The surface this antibody Fv covers belongs to a MarR-family DNA-binding transcriptional regulator from Corynebacterium. It runs along a helix, through a short turn and onto a pair of strands with their connecting loop, with another helix alongside.

Target sequence: MLLKRVRGARITRQLDLTFNESLVLSTIRDNPGITSGDIAEHLQSDKSTISRQLATLHTRGYVDKRKRDGNHRINDLALTSAGARALEQADDTWIRLTEAQLEGWTQREKDDFLALLRKFNAPR

Starting Fv: VH: QVQLVQSGSELKKPGASVKVSCKASGYTFTDSQMNWVRQAPGQGLEWMGWIITFTGEPTYAQGFTGRFVFSLDTSVSTAYLQISSLKAEDTAVYYCARYVWIGWGDYGDGDLSVVWGQGTTVTVSS VL: DIQMTQSPSTLSASVGDRVTITCRASQSIDNSLAWYQQKPGKAPKLLIYKASSLESGVPSRFSGSGSGTEFTLTISSLQPDDFATYYCQQLNTAPWTFGQGTKLEIK

Predicted structure:
């Protein structure tokens, strides 16, 4: 619920990408040679959801197959230049909206929030 | 009921410009890229490139990076191809086409649907 | 860029014949290949996608096979409506290049 408010309905009106689509694109960017099955596992999402999101992103022109060099897996994925720019715009918008949510917070409050988030996300 | 309806045939002189339109209906225009394909008389199909319909960012195939400009008017669900400084070799039929993938298959492809415009003949002669 | 080479350029055949058209890619495109039929003055019509999947409404006498770099379109029993030009297109990696075409003529 809190993360959903931070991600915000306002982002969906300003961007071509939903939050989940942005996660798919960033996963591809950060994991060269990733397959659709690996994305589903990485994001802990069901395969049919990832399949629909990839088809949508491909149809929009944001993902393509990785360029062949003889060692590609069949399901290799890459961002197009348009996909990389769409992701950059989404990232910039998330930053702006997060800064707006933090407007009026003291530096101490921001530091404490970051420390608590780091503790919450730490591996066991 | 998805349709792409293109503007009518054009007869032009060398050095002129032409702007071909492709009006989409039956779907949300910004949900898919728009492709342009050229076919010179008696010749095969030649992929010219595409435009991202949400952002307006074009991608051009080699050989189409100069006098050919893709653009959009999303308020009327229309894509445009503009060709400047027309030459005789620009005489061709120009198609718009919409490619849609439905699902993502085992090999990274899902089912494909393709819708074509009816084509626009551009004739460049002295 | 991935080059697509079709053969033959022209094919003469009679109604009822079995015909085969081939398409070769300059590098592997897995199964990311489409086949189109085009009649004079008309836009191309999708027949086959994913190398072997038949588009809805396309007669079952059309079939496609192949993967990697070698692909075939087969018409098992040629009908009068099948005289047209046929194109392959790779959809693996942009630019999405077409083959040169194969004109299928009545003998």
């Amino acid at each position: 619920m809190l993360l959903k408010r931070v991600r915000g309905a306002r982002i969906t009106r300003q961007l071509d990408l939903t939050f989940n689509e942005s996660l798919v694109l960033s996963t591809i960017r950060d994991n060269p040679g990733i397959t659709s099955g690996d994305i589903a596992e990485h994001l802990q999402s069901d395969k049919s959801t990832i399949s629909r999101q990839l088809a949508t992103l491909h149809t929009r022109g944001y993902v393509d197959k990785r360029k062949r060099d003889g060692n590609h897996r069949i399901n290799d994925l890459a961002l197009t230049s348009a996909g990389a720019r769409a992701l950059e715009q989404a990232d910039d918008t998330w930053i702006r909206l997060t800064e707006a949510q933090l407007e009026g917070w003291t530096q101490r409050e921001k530091d404490d929030f970051l420390a608590l988030l780091r503790k919450f996300n730490a591996p066991r | 009921q998805v349709q792409l309806v293109q503007s009518g045939s054009e007869l032009k002189k060398p050095g002129a410009s032409v702007k071909v339109s492709c009006k989409a209906s039956g779907y949300t225009f910004t949900d898919s890229q728009m492709n342009w394909v050229r076919q010179a008389p008696g010749q095969g199909l030649e992929w010219m490139g595409w435009i991202i319909t949400f952002t307006g960012e074009p991608t051009y195939a080699q050989g189409f990076t100069g006098r050919f400009v893709f653009s959009l008017d999303t308020s009327v669900s229309t894509a445009y191809l503009q060709i400047s400084s027309l030459k005789a070799e620009d005489t061709a039929v120009y198609y718009c086409a919409r490619y849609v993938w439905i699902g993502w298959g085992d090999y990274g492809d899902g089912d494909l649907s393709v819708v074509w415009g009816q084509g626009t003949t551009v004739t460049v002669s002295s | 860029d991935i080059q697509m080479t079709q053969s033959p350029s022209t094919l003469s055949a009679s109604v009822g014949d079995r015909v085969t058209i081939t398409c070769r890619a300059s590098q592997s495109i897995d199964n990311s290949l489409a086949w189109y039929q085009q009649k004079p003055g008309k836009a191309p019509k999708l027949l086959i996608y994913k190398a072997s999947s038949l588009e809805s409404g396309v007669p079952s006498r059309f079939s496609g096979s192949g993967s990697g770099t070698e692909f075939t379109l087969t018409i098992s029993s040629l009908q009068p409506d099948d005289f047209a030009t046929y194109y392959c297109q790779q959809l693996n990696t942009a630019p999405w290049t077409f083959g040169q075409g194969t004109k299928l003529e009545i003998k």

All structures and binding effects here are predicted, and none of these binders has been made or tested. Numbering is sequential along each chain. Binder residues are marked VH or VL, and unmarked residues are the target's.

At the start, VH Trp101 and VH Trp104 lie against the helix around His58, while VH Ile52 covers Gly61, Tyr62 and Ala82. Acidic binder residues pair with Arg60, Lys65, Arg68 and Arg85. This design is the first running best.

Round 1 introduces VH F54V + D109R, and predicted binding suffers. VH Phe54 in CDR-H2 rests against Leu15 and Asp16, while VH Asp109 in CDR-H3 makes no lasting contact. The variant cannot be placed reliably on the target, so neither the smaller side chain nor the charge reversal can be singled out.

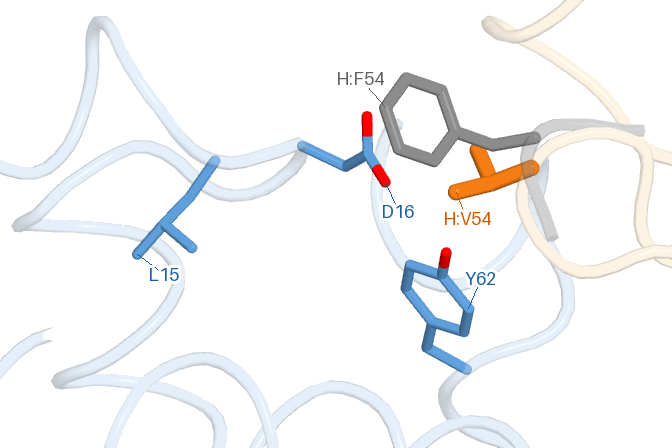
VH F54V near Leu15, Asp16 and Tyr62, with the old side chain gray, the new one orange and target residues blue. Each close-up shows one of several predicted models, with close polar atoms joined by dashes; a bond that most other predictions lack is treated as absent in the text.

For the VH T30F variant in round 2, predicted affinity falls. VH Thr30 in CDR-H1 only grazes Asp16 and Arg60. A large ring may fit poorly at this polar edge, but without a dependable pose that remains a guess.

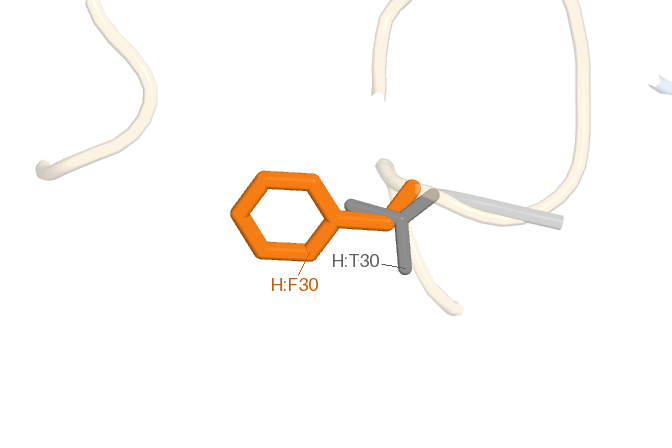
VH T30F, with no target residue near enough to draw.

Round 3 brings VH Y99W, which roughly matches the running best in modelled binding. Either ring at this CDR-H3 position just brushes Thr59, and VH Trp101 loses its packing on Ala55. The extra bulk finds no new surface, and the mutation is left behind.

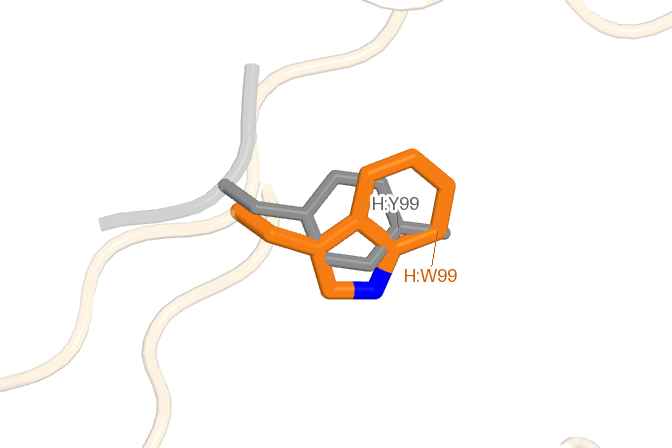
VH Y99W, with no target residue within drawing range.

With VH I52V + Y107A in round 4, predicted binding improves. VH Val52 covers Gly61, Tyr62 and Ala82 just as the larger isoleucine does. In CDR-H3, VH Tyr107 packs against Ile74 and makes a backbone hydrogen bond to Lys65, whereas alanine merely skims Asn75. VH Glu57 gains contact with Ser81. Smaller side chains may let the loops settle better, though neither mutation can take the credit alone. Both enter the running best.

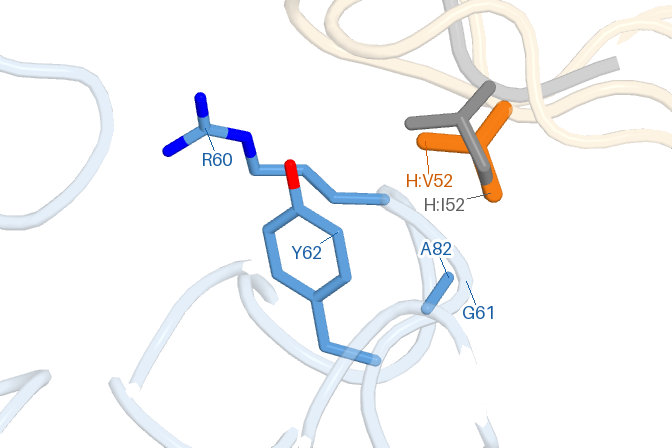
VH I52V beside Arg60, Gly61, Tyr62 and Ala82.

For VL P95D in round 5, computed affinity drops. Neither residue at this CDR-L3 position holds a contact, yet VH Val52 moves from Gly61 and Tyr62 to Arg60, and VH Gln33 trades its backbone bond with Thr59 for a bond to the His58 backbone. Proline restrains a loop, so its removal may disturb the interface indirectly.

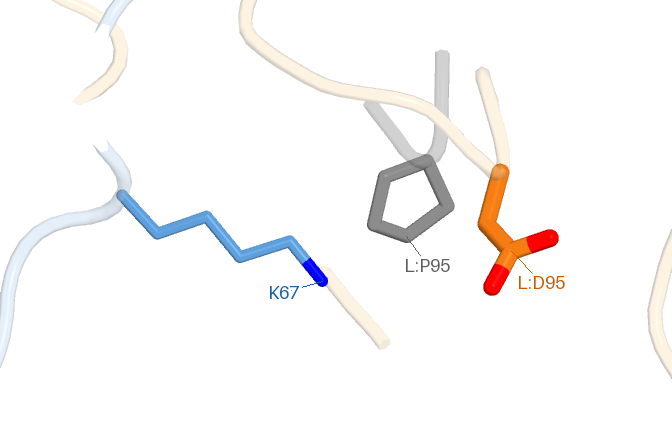
VL P95D with Lys67.

The round 6 binder carries VH T30N + D106T and is predicted to underperform the running best by a wide margin. VH Asn30 grazes Asp16 instead of Arg60. In CDR-H3, VH Asp106 makes a backbone hydrogen bond to Asn75, while threonine keeps no stable contact. Losing a negative charge near a basic surface could matter, but the two mutations are not separated.

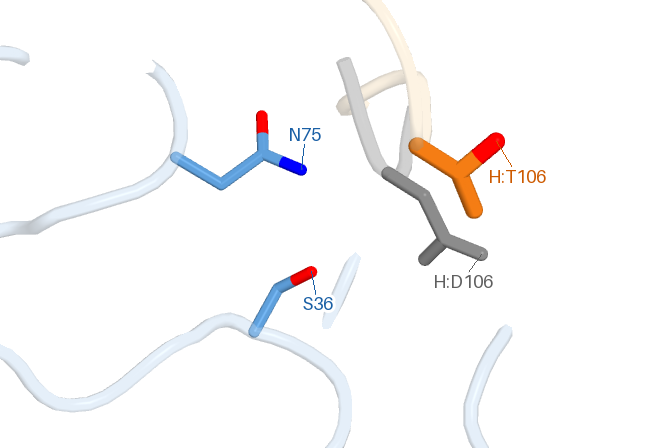
VH D106T near Ser36 and Asn75.

As for VL Q27E + S28N in round 7, predicted binding is essentially unaffected. These CDR-L1 positions begin without firm contacts. VL Glu27 now brushes Lys67, and VL Asn28 makes a backbone hydrogen bond to it. An exposed bond may do little more than replace one to water. The pair is not kept.

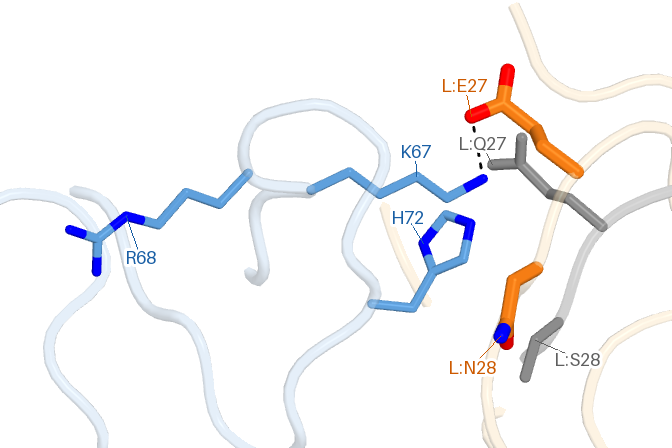
VL Q27E + S28N near Lys67, Arg68 and His72.

For the VH F54R variant in round 8, predicted affinity rises. Phenylalanine only leans on Asp16, whereas arginine also forms a salt bridge with it and packs along Arg60. Neighboring VH Thr55 gains contact with Tyr62. Pairing with the acid apparently outweighs the nearby positive charge of Arg60, and VH Arg54 joins the running best.

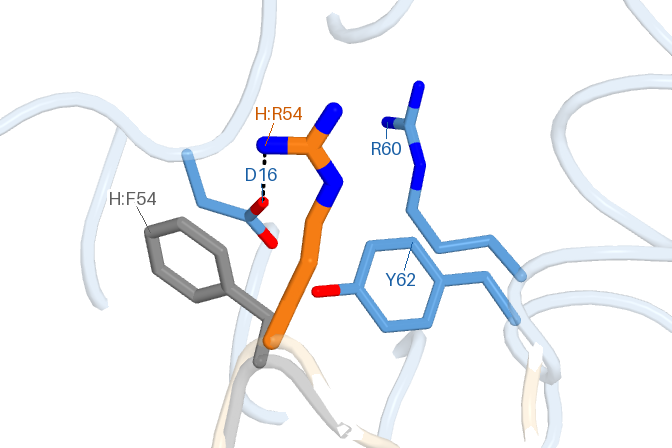
VH F54R among Asp16, Arg60 and Tyr62.

Round 9 tries VH R54D, which underperforms the running best in modelled binding. Aspartate forms a salt bridge with Arg60 and a hydrogen bond with Tyr62, but puts negative charge beside Asp16 and gives up arginine's packing. VH Glu57 also loses its bond to the Ala82 backbone. Of the two charged neighbors, Asp16 seems the more rewarding partner.

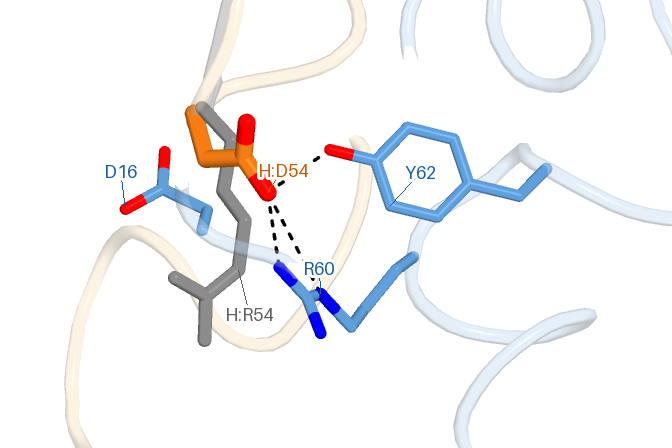
VH R54D with Asp16, Arg60 and Tyr62.

On VL S28L in round 10, predicted binding hardly changes. Serine has no steady partner, and leucine only skims Arg68 and Asn71. This polar loop appears to offer little for a hydrophobic side chain to bury against, so serine stays.

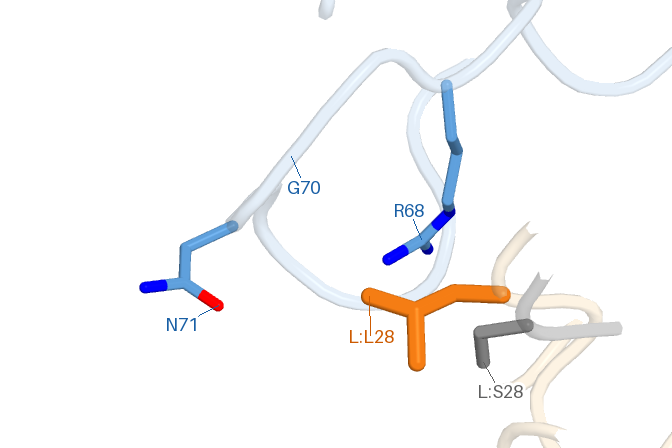
VL S28L near Arg68, Gly70 and Asn71.

For VH R54Y in round 11, computed affinity falls sharply. Tyrosine still rests on Asp16 but supplies neither the salt bridge nor the packing along Arg60. VH Glu57 again loses its bond to Ala82, and a new backbone bond from VH Trp104 to Ser51 does not make up the deficit. This supports a role for arginine's charge and reach.

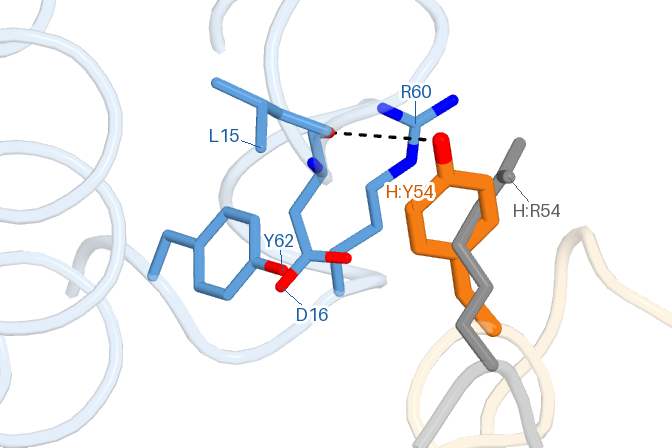
VH R54Y near Leu15, Asp16, Arg60 and Tyr62, with the old binder laid onto the new pose.

Round 12 combines VH R54Y + VL N92L, which is predicted to bind about as well as the running best. The pose shifts, and VH Tyr54, though lacking the salt bridge, now hydrogen-bonds to Asp16 and packs against Asp16, Arg60 and Tyr62. In CDR-L3, VL Leu92 settles on Ile74, where asparagine only grazes Asp64 and Lys65. VH Val52 leaves Tyr62 and Ala82 for Arg60. Comparison with round 11 suggests that leucine offsets the cost of tyrosine, perhaps through the altered pose. Neither is carried forward.

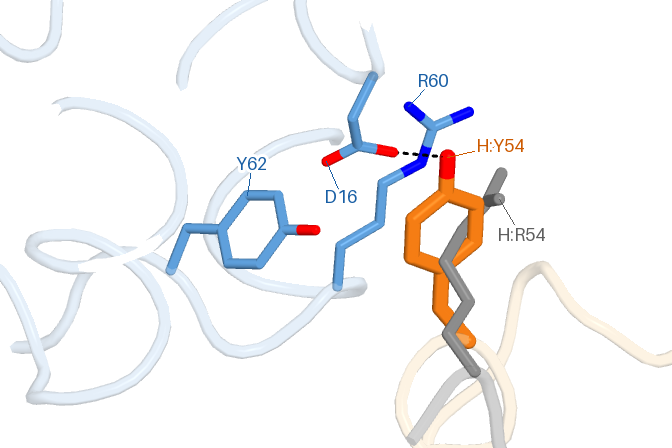
VH R54Y beside Asp16, Arg60 and Tyr62, with the old binder overlaid on the new pose.

With VL T93I in round 13, predicted binding holds about level. Threonine in CDR-L3 hydrogen-bonds to the Lys65 backbone and lies against Lys67. Isoleucine gives up that bond but packs against Lys65, Lys67 and Asn75, while VL Gln27 and VL Asp30 gain polar links to the lysines. The trade looks even, and threonine remains.

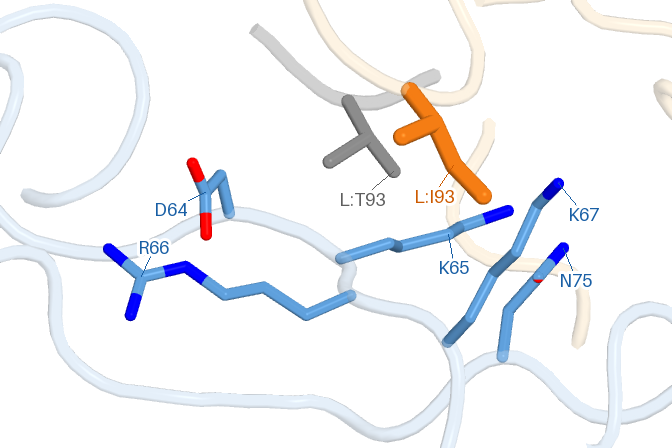
VL T93I among Asp64, Lys65, Arg66, Lys67 and Asn75.

For the VH I102L variant in round 14, predicted affinity rises. Isoleucine in CDR-H3 grazes Ala55, and leucine adds only a light touch on Arg52. The larger change is at VH Trp104, which exchanges packing on Ser51 for a backbone bond to it, packs against Ala55 and hydrogen-bonds to His58. VH Asp106 loses its bond to Asn75. Moving the side-chain branch away from the backbone may help the loop seat its tryptophan. The mutation is kept.

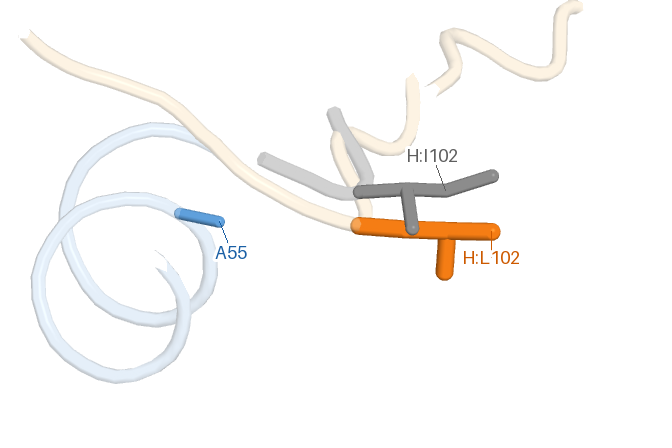
VH I102L beside Ala55.

The best design overall carries VH I52V + F54R + I102L + Y107A. It is predicted to bind far better than the start, with moderate confidence in the modelled interface.

Final Fv: VH: QVQLVQSGSELKKPGASVKVSCKASGYTFTDSQMNWVRQAPGQGLEWMGWIVTRTGEPTYAQGFTGRFVFSLDTSVSTAYLQISSLKAEDTAVYYCARYVWLGWGDAGDGDLSVVWGQGTTVTVSS VL: DIQMTQSPSTLSASVGDRVTITCRASQSIDNSLAWYQQKPGKAPKLLIYKASSLESGVPSRFSGSGSGTEFTLTISSLQPDDFATYYCQQLNTAPWTFGQGTKLEIK

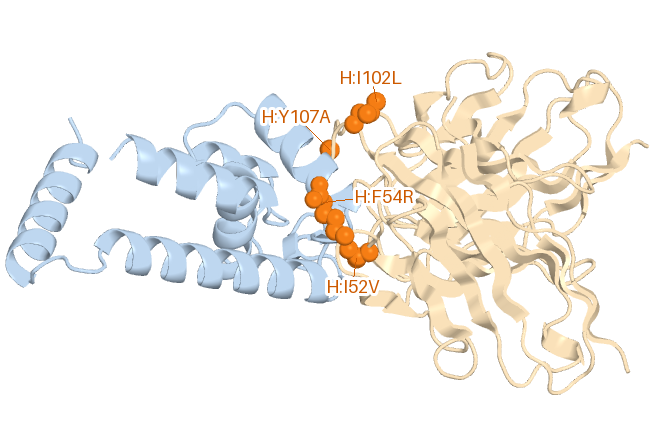
The final complex, with the target pale blue, the binder pale orange and side chains that differ from the start as orange spheres.

Against this target, the predictions favor an interface built on CDR-H3 aromatics. VH Trp101 covers Ala55 and His58, and VH Trp104 spans the helix and strands from Leu54 to Leu77, apparently helped by leucine at VH 102. Both tryptophans are present throughout, so their importance is inferred from contacts. Backbone bonds from VH Gln33 to Thr59, VH Gly105 to Lys65 and VL Ala94 to Asp64 support them.

In CDR-H2, the predictions favor a compact hydrophobe at VH 52 over Gly61, Tyr62 and Ala82, together with alanine at VH 107 in CDR-H3. They also favor a long, positive side chain at VH 54 for Asp16, while VH Glu57 provides an acid for Arg85.

They disfavor aspartate or an uncompensated aromatic at VH 54, phenylalanine at VH 30, aspartate in place of VL Pro95, and the pairs VH T30N + D106T and VH F54V + D109R. Extra light-chain contacts around Lys67 and Arg68 bring little predicted gain.